Antibody variants against a dinitrogenase iron-molybdenum cofactor biosynthesis domain-containing protein

The target, from Eubacteriales: MKPRIAVASSDGKVVNKHFGNTNKFLVFEVDNKGVNFIEVRDATPCCSFGEHSEISLKKTIELISDCKAVVASQIGGGAAEMLAQKGIRAFIERDFIPEALNRVISSNRFKYLLKKLEKEIT

The starting Fv, numbered sequentially along each chain: VH: QVQLQQWGAGLLKPSETLSLTCAVYGVSSKFWFQYWIRQPPGKGLEWIGEINVAGTINYNPSLKSRVTISVDTSKNQFSLKLSSVTAADTAVYYCARTDGGRVIFFFDASDIWGQGTMVTVSS VL: DIQMTQSPSSLSASVGDRVTITCRASQSIRYYLNWYQQKPGKAPKLLIYAASNLQSGVPSRFSGSGSGTDFTLTISSLQPEDFATYYCQQGIGEPVTFGQGTKLEIK

Predicted structure:
């Protein structure tokens, strides 16, 4: 099983964007050899201060619907709930992408996700 | 595996524009950082700039006013232009690439290098 | 700019010697430090990435250590093909910067 992780980043180096304000996601895939980059996906920012659209959030979540986790510098509670409803685990990180991804894949939250996925396949 | 080949004019007059191209051969990861680096004869290495898969371009501030880096994804090529050259721009110019699916290569480690192009700016 | 200072600038050694080259950054670069080998007329070759990770195809006699501002490249038993110039490079700050180089010569 090869779960995917979406990372909100504007520069391809740092987790530096809020989930609702990112114009890019870097998508990675986890396998038995480590974490591999798949592609960049262009997103339309769905949130600004004082303005919010459930429709815009749904479009952003659909863009990464093949992912089992998302990593951003900030994720609002409403967005986190919508992500959870789609089976997407939310992580907040503010570091270089390699550091953030290593922490995510080593976390209990992600390991439970992998364990659940293995059970569904067998 | 991934290989870089570079070409361009090696002899320029002062005030001309240096133009170099680097082609990427082989099956490559979709994640990449691509660089231009130069080395004056008998001296050390100087980073000129980079472009990455996220579309981010960064230049050495010392060269920023004169340098343009671009990529042609349809040909798997990336290019360097350096305007208004002087004798101080005489150097071997290298293209280089970090080309790996593993996250650890995000540390700007250049594991793939072109053969180098000697560029001489005459007086 | 992050200044990278290598020591020594040149070094004479014999085959079989243990060689140590140091690199100091003007500010913390955590472990974002790479080492390259360059022979005359050739492009640099990556030896060590992220301070201590050996690049594929590089002999195990090469090793790297350090973090923060102080880094070391070690060759445990020098071979004839190791006579070259060595560069450290930081990959965290912009511009990316290299050390001035250390020339390793036959004694």
């Amino acid at each position: 099983m090869k779960p995917r992780i979406a990372v909100a980043s504007s520069d391809g180096k740092v987790v530096n964007k809020h989930f609702g304000n990112t114009n890019k996601f870097l998508v990675f895939e986890v396998d038995n050899k480590g974490v591999n980059f798949i592609e960049v996906r262009d997103a339309t920012p769905c949130c600004s201060f004082g303005e919010h659209s459930e429709i815009s959030l749904k479009k952003t979540i659909e863009l990464i619907s093949d992912c089992k986790a998302v990593v951003a510098s900030q994720i609002g509670g409403g967005a986190a709930e919508m992500l959870a409803q789609k089976g997407i685990r939310a992580f907040i990180e503010r570091d270089f992408i390699p550091e953030a991804l290593n922490r995510v894949i080593s976390s209990n939250r992600f390991k439970y996700l992998l364990k659940k996925l293995e059970k569904e396949i067998t | 595996q991934v290989q870089l080949q570079q070409w361009g004019a090696g002899l320029l007059k002062p005030s001309e524009t240096l133009s170099l191209t680097c082609a990427v051969y082989g099956v490559s990861s979709k994640f990449w950082f691509q660089y231009w680096i130069r080395q004056p004869p008998g001296k050390g290495l100087e980073w000129i700039g980079e472009i990455n898969v996220a579309g981010t371009i960064n230049y050495n501030p010392s060269l920023k006013s004169r340098v343009t880096i671009s990529v042609d994804t349809s040909k798997n090529q990336f290019s360097l232009k350096l305007s208004s050259v002087t004798a101080a721009d005489t150097a071997v110019y290298y293209c280089a690439r970090t080309d790996g699916g593993r996250v650890i290569f995000f540390f700007d480690a250049s594991d793939i290098w072109g053969q180098g192009t000697m560029v001489t700016v005459s007086s | 700019d992050i200044q990278m200072t290598q020591s020594p600038s040149s070094l004479s050694a014999s085959v079989g010697d243990r060689v140590t080259i140091t690199c100091r950054a003007s500010q913390s670069i955590r472990y974002y430090l790479n080492w390259y080998q360059q022979k005359p007329g050739k492009a640099p070759k990556l030896l060590i990435y992220a301070a201590s990770n050996l690049q594929s195809g590089v002999p195990s006699r090469f090793s790297g250590s350090g973090s923060g501002t102080d880094f070391t490249l070690t060759i445990s038993s020098l071979q004839p093909e190791d006579f070259a110039t060595y560069y450290c490079q930081q990959g965290i700050g912009e511009p990316v910067t290299f050390g001035q180089g250390t020339k390793l010569e036959i004694k």

All structures and binding effects here are computed, and none has been measured.

1. The starting design is the first template, and it takes three VH edits: E to D at position 50, N to Y at 52 and V to M at 53. Predicted affinity is much lower. In the template, VH E50 forms a salt bridge with target K13, VH N52 hydrogen-bonds to the backbone of target D11, and VH V53 rests on target F37 and V40. The variant has no reliable pose, so the loss can't be traced to any one edit.

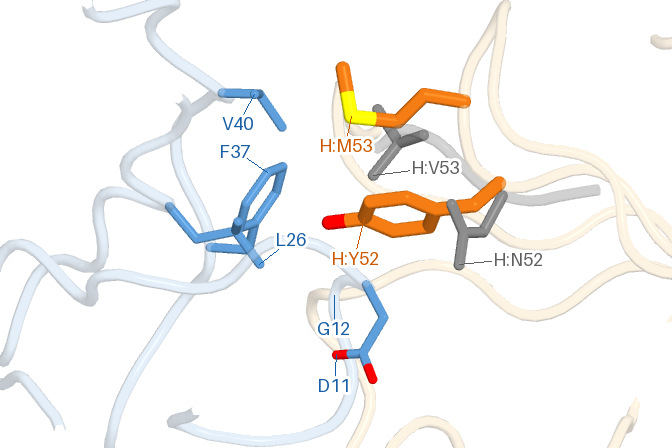
VH V to M at 53 and N to Y at 52, overlaid on the template's pose near target D11, F37 and V40, with old side chains gray, new ones orange and target residues blue. Throughout, dashed lines are the polar contacts of just the one model drawn; a bond that most other predictions lack is treated as absent in the text.

2. VH gets V to L at position 53 alone, which is predicted to be damaging. Leucine is greasy enough for target F37 and V40, yet the model can't place this variant with confidence. Shape may matter here as well as hydrophobicity. The template keeps valine.

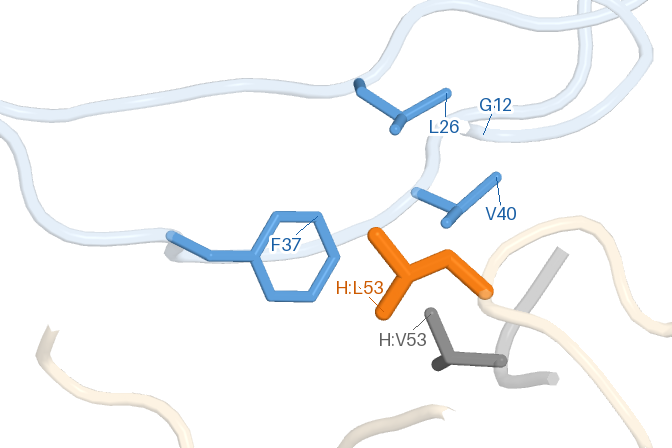
VH V to L at 53, with target G12, L26, F37 and V40.

3. With G to L at VH position 101, the antibody is less likely to bind, by the model. The glycine only grazes target V35 and N36, and no dependable pose emerges with leucine, so the contacts leave the drop unexplained. The edit is discarded.

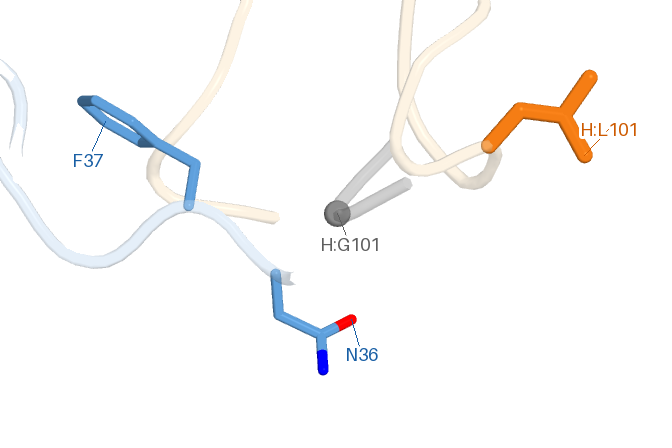
VH G to L at 101, overlaid on the template's pose beside target N36 and F37.

4. This variant combines A to L at VH position 54, F to Y at VH 105 and I to F at VL 92. Predicted affinity is higher, and it becomes the template. Where alanine hardly reached the target, VH L54 lies against the S10 to G12 loop and strand residues K24, L26 and V40. VH Y105 meets target F37, whereas the phenylalanine had no stable partner, and VL F92 takes over isoleucine's contact with target F96.

The pose shifts too. VL R30 gains a salt bridge to target E99, while VH F33 and E50 lose target K13 and VH N52 loses its bond to target D11. Better nonpolar packing plausibly outweighs those losses, though the credit belongs to the edits as a group.

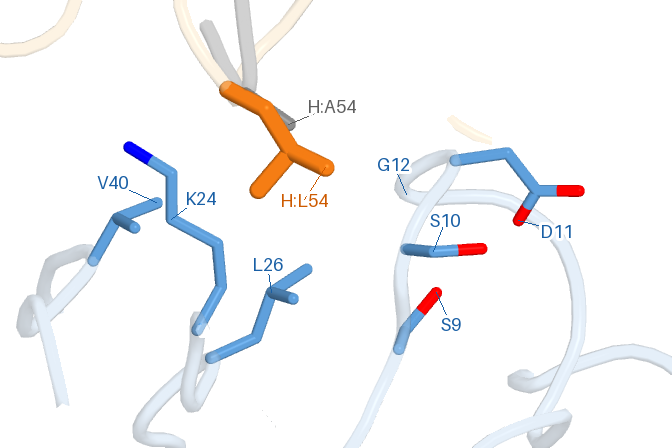
VH A to L at 54, with target S10, D11, G12, K24, L26 and V40.

5. G to L at VH position 101, now on the new template, is predicted to be tolerated, with about the same affinity. Glycine brushed target N36 and F37, and leucine finds no lasting contact. In a shifted pose, VH K30, F31 and F33 pick up target F37, L26 and K13 respectively, while VH L54 loses target S10 and D11 and VH F107 loses target P98. These changes may roughly cancel, and the template stands. Compared with variant 3, the same edit fares differently in a different background.

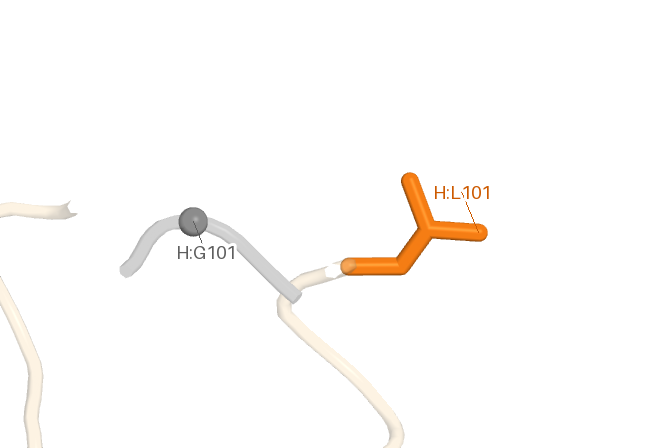
VH G to L at 101, with the old binder overlaid on the new pose and no target residue near enough to draw.

6. Next comes V to F at VH position 53, and the model finds binding more likely. Valine touched only target F37 in this template, but the ring spans L26, F37 and V40. A broad aromatic face seems to suit this hydrophobic patch on the target's strands. VH F33 and E50 also regain target K13, and VH N52 bonds to the target D11 backbone again. VH L54 gives up target S10 and G12, and VL Y32 loses its packing against target E99. This is the new template.

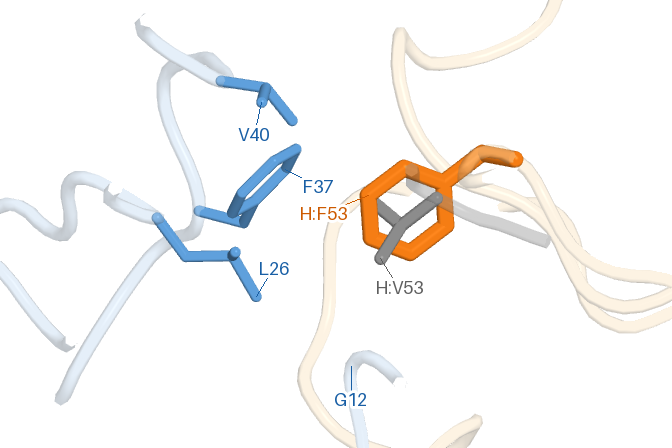
VH V to F at 53, with target G12, L26, F37 and V40.

7. Two VH edits go in together, L to A at position 54 and I to L at 104. They are predicted to be severely damaging, and no trustworthy pose results. VH L54 covered target D11, K24, L26 and V40, while VH I104 had no consistent contact. Shortening 54 is therefore the likelier cause, although an effect of 104 on its own loop can't be excluded. Neither edit is kept.

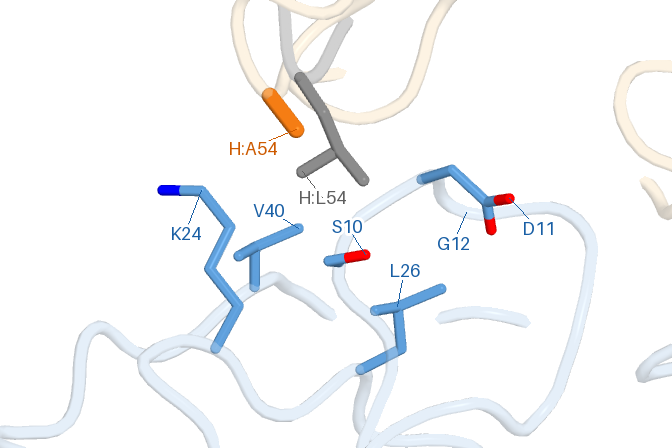
VH L to A at 54, with target D11, K24, L26 and V40.

8. For F to W at VH position 53 plus Y to R at VH 105, predicted affinity is essentially unchanged. Tryptophan holds target L26 and F37 and trades V40 for G12. Tyrosine was by now only skimming target G12 and F28, and arginine has no steady partner. Nearby, VH L54 gains target G12 and VH T56 hydrogen-bonds to the target D11 backbone, while VH F106 loses target I97. The patch appears to accept a larger ring, at least in this pairing, but the template stays as it is.

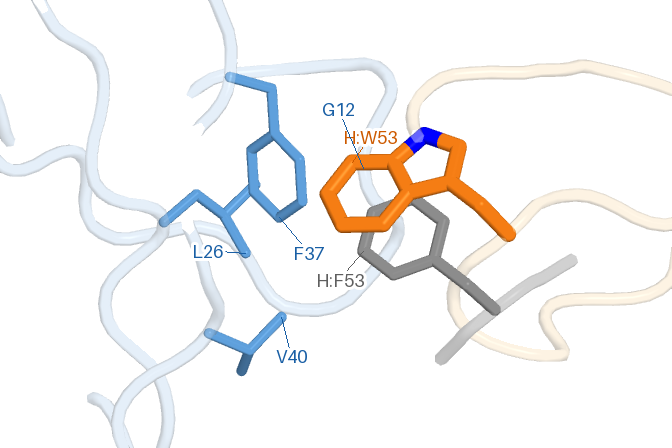
VH F to W at 53, with target G12, L26, F37 and V40.

9. Changing K to W at VH position 30 gives lower predicted affinity. Lysine lightly touched target F37 and I38, whereas tryptophan sits against E39 and V40. The added packing doesn't account for the decline, though covering an acidic side chain with a bulky ring could carry a cost. Lysine stays.

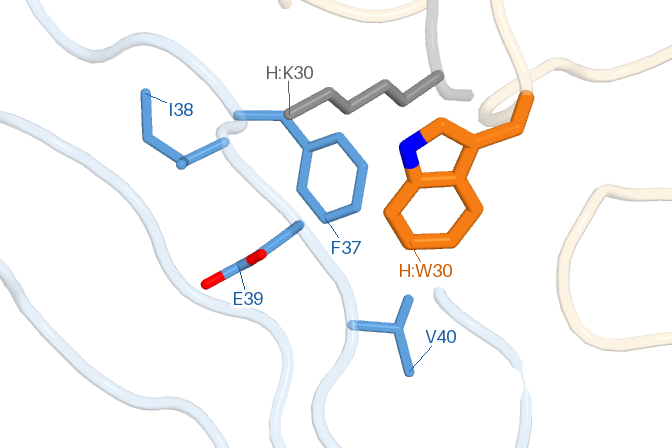
VH K to W at 30, with target F37, I38, E39 and V40.

10. VH takes E to K at position 50 and G to D at 101. By the model, this variant is less likely to bind. The salt bridge from VH 50 to target K13 gives way to two positive charges side by side, and VL E94 loses its own bridge to K13. Neither glycine nor aspartate at VH 101 holds a contact. Repulsion is the natural suspect, though it isn't tested alone, and the template is unchanged.

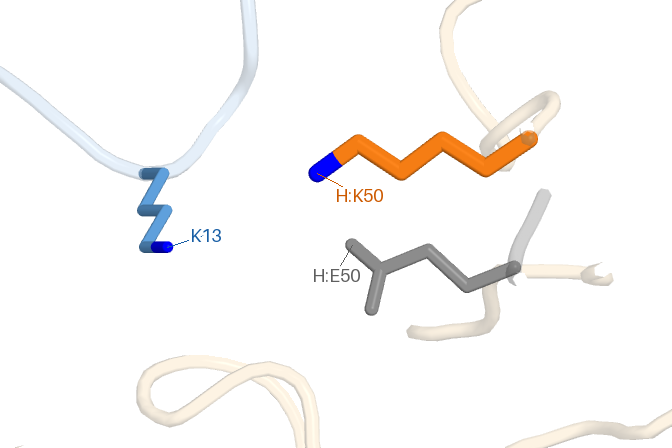
VH E to K at 50, with target K13.

11. The edits are G to Q at VH position 101 and Y to F at VL 32. Together they are predicted to be advantageous, and both enter the template. Unlike the glycine, VH Q101 forms a backbone-to-backbone hydrogen bond with target F37. Since that bond doesn't use the side chain, glutamine may help by steadying the loop against the strand. VL Y32 lay on target F96 and P98 and hydrogen-bonded to E99, while phenylalanine, lacking the hydroxyl, packs against F96 and E99. VH K30, F53 and V103 also gain target F37, G12 and F28 respectively. Either edit, or both, could be responsible.

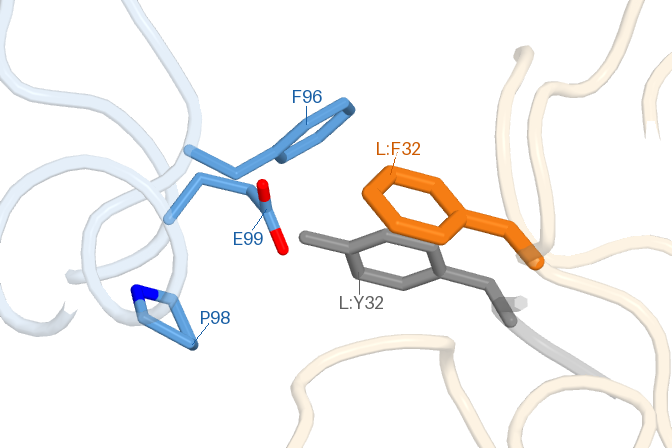
VL Y to F at 32, with target F96, P98 and E99.

12. Here the edits are F to I at VH position 33, F to L at VH 53 and F to L at VL 92. Predicted affinity is far lower. VH I33 no longer reaches target K13, and VH L53 keeps F37 but loses G12, L26 and V40 on the target. VL L92 still touches target F96. The pose moves, bringing VH F31 onto target I38 and E39 but breaking the VH E50 salt bridge and the VH N52 hydrogen bond. The missing VH rings probably matter most, and the template is retained.

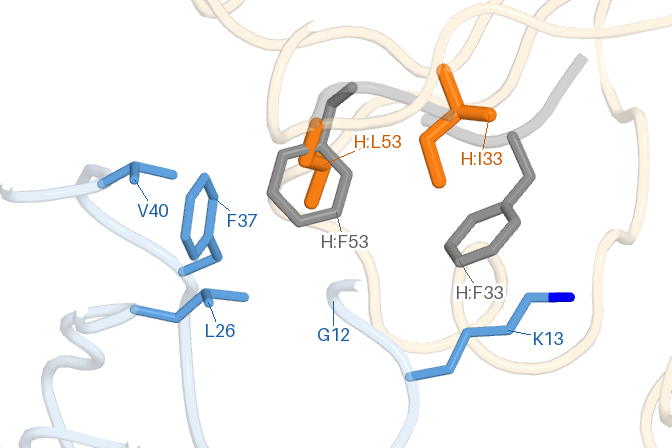
VH F to L at 53 and F to I at 33, with target G12, K13, L26, F37 and V40.

13. This variant has F to V at VH position 31, F to L at VH 53 and V to F at VH 103. The model rates it much less likely to bind. VH V31 loses the contact with target F37, and VH L53 holds target F37 and V40 without G12 or L26. VH V103 lay on target F28 and P98, its backbone bonded to that of target V35, but phenylalanine keeps only F28. Every edited site loses something, so the blame may be shared. None of the edits is carried forward.

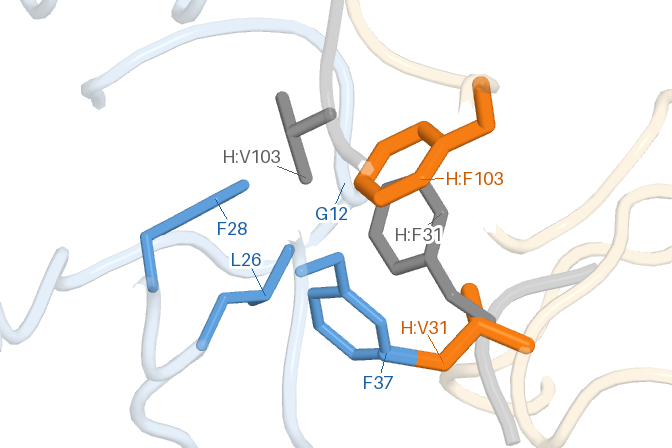
VH V to F at 103 and F to V at 31, with the old binder overlaid on the new pose near target G12, L26, F28 and F37.

14. V to L at VH position 103, paired with D to N at VH 108, is predicted to be damaging. Leucine holds none of valine's contacts with target F28, V35 and P98. At VH 108, the salt bridge to target K13 becomes a neutral hydrogen bond. New bonds from VH T56 to the target S10 backbone and from VH R102 to target N36 apparently don't compensate. The template stands.

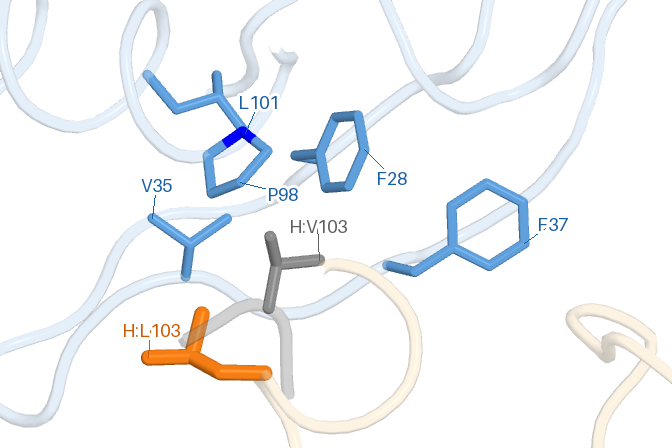
VH V to L at 103, with target F28, V35, F37 and P98.

15. With V to L at VH position 103 alone, predicted affinity is again lower. Leucine touches target P98 but loses F28 and the backbone bond to V35. VH F31 gains target L26, while VH F53 loses target G12. Compact, beta-branched valine favors an extended backbone, which may be why it pairs with the target strand where leucine and phenylalanine don't. Valine stays.

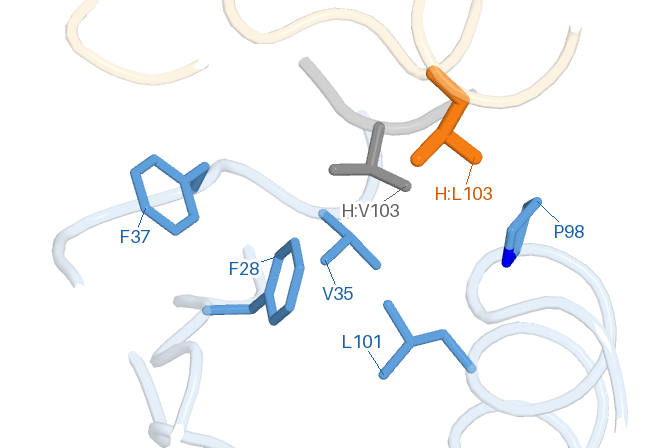
VH V to L at 103, with target F28, V35, F37 and P98.

The best design overall is variant 11. It carries F53, L54, Q101 and Y105 in VH and F32 and F92 in VL. Its predicted affinity is far higher than the starting design's, with moderate confidence in the modelled interface.

Its sequence: VH: QVQLQQWGAGLLKPSETLSLTCAVYGVSSKFWFQYWIRQPPGKGLEWIGEINFLGTINYNPSLKSRVTISVDTSKNQFSLKLSSVTAADTAVYYCARTDGQRVIYFFDASDIWGQGTMVTVSS VL: DIQMTQSPSSLSASVGDRVTITCRASQSIRYFLNWYQQKPGKAPKLLIYAASNLQSGVPSRFSGSGSGTDFTLTISSLQPEDFATYYCQQGFGEPVTFGQGTKLEIK

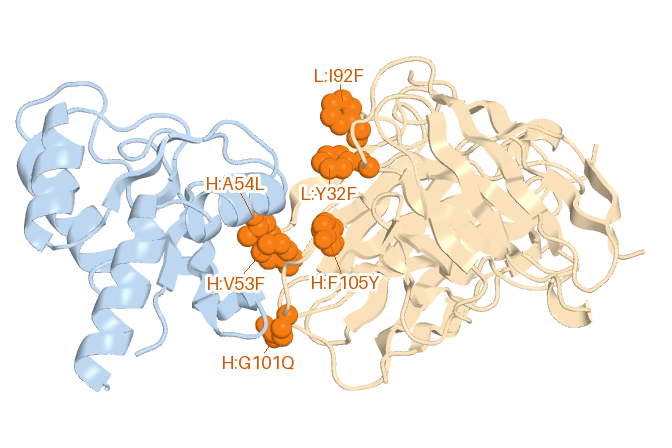
The final complex, with the target pale blue, the binder pale orange and side chains that differ from the start as orange spheres.

Against this target, the predictions favor covering the hydrophobic patch of L26, F37 and V40 with an aromatic residue at VH 53, flanked by VH L54 and F31. They favor a CDR-H3 whose backbone pairs with target V35 and F37, with valine at VH 103 fitting against target F28 and P98. Target K13 is best met by acidic side chains at VH 50, VH 108 and VL 94, with VH F33 alongside and VH N52 bonding to the target D11 backbone. Around target F96, the preferred design places rings at VL 32 and 92, while VL R30 pairs with target D95 and E99.

The clearest things to avoid are leucine at VH 53 or 103 and tryptophan at VH 30. On the weaker evidence of combined edits, the predictions also disfavor shrinking VH 31, 33 or 54 and reversing or removing the negative charges around target K13.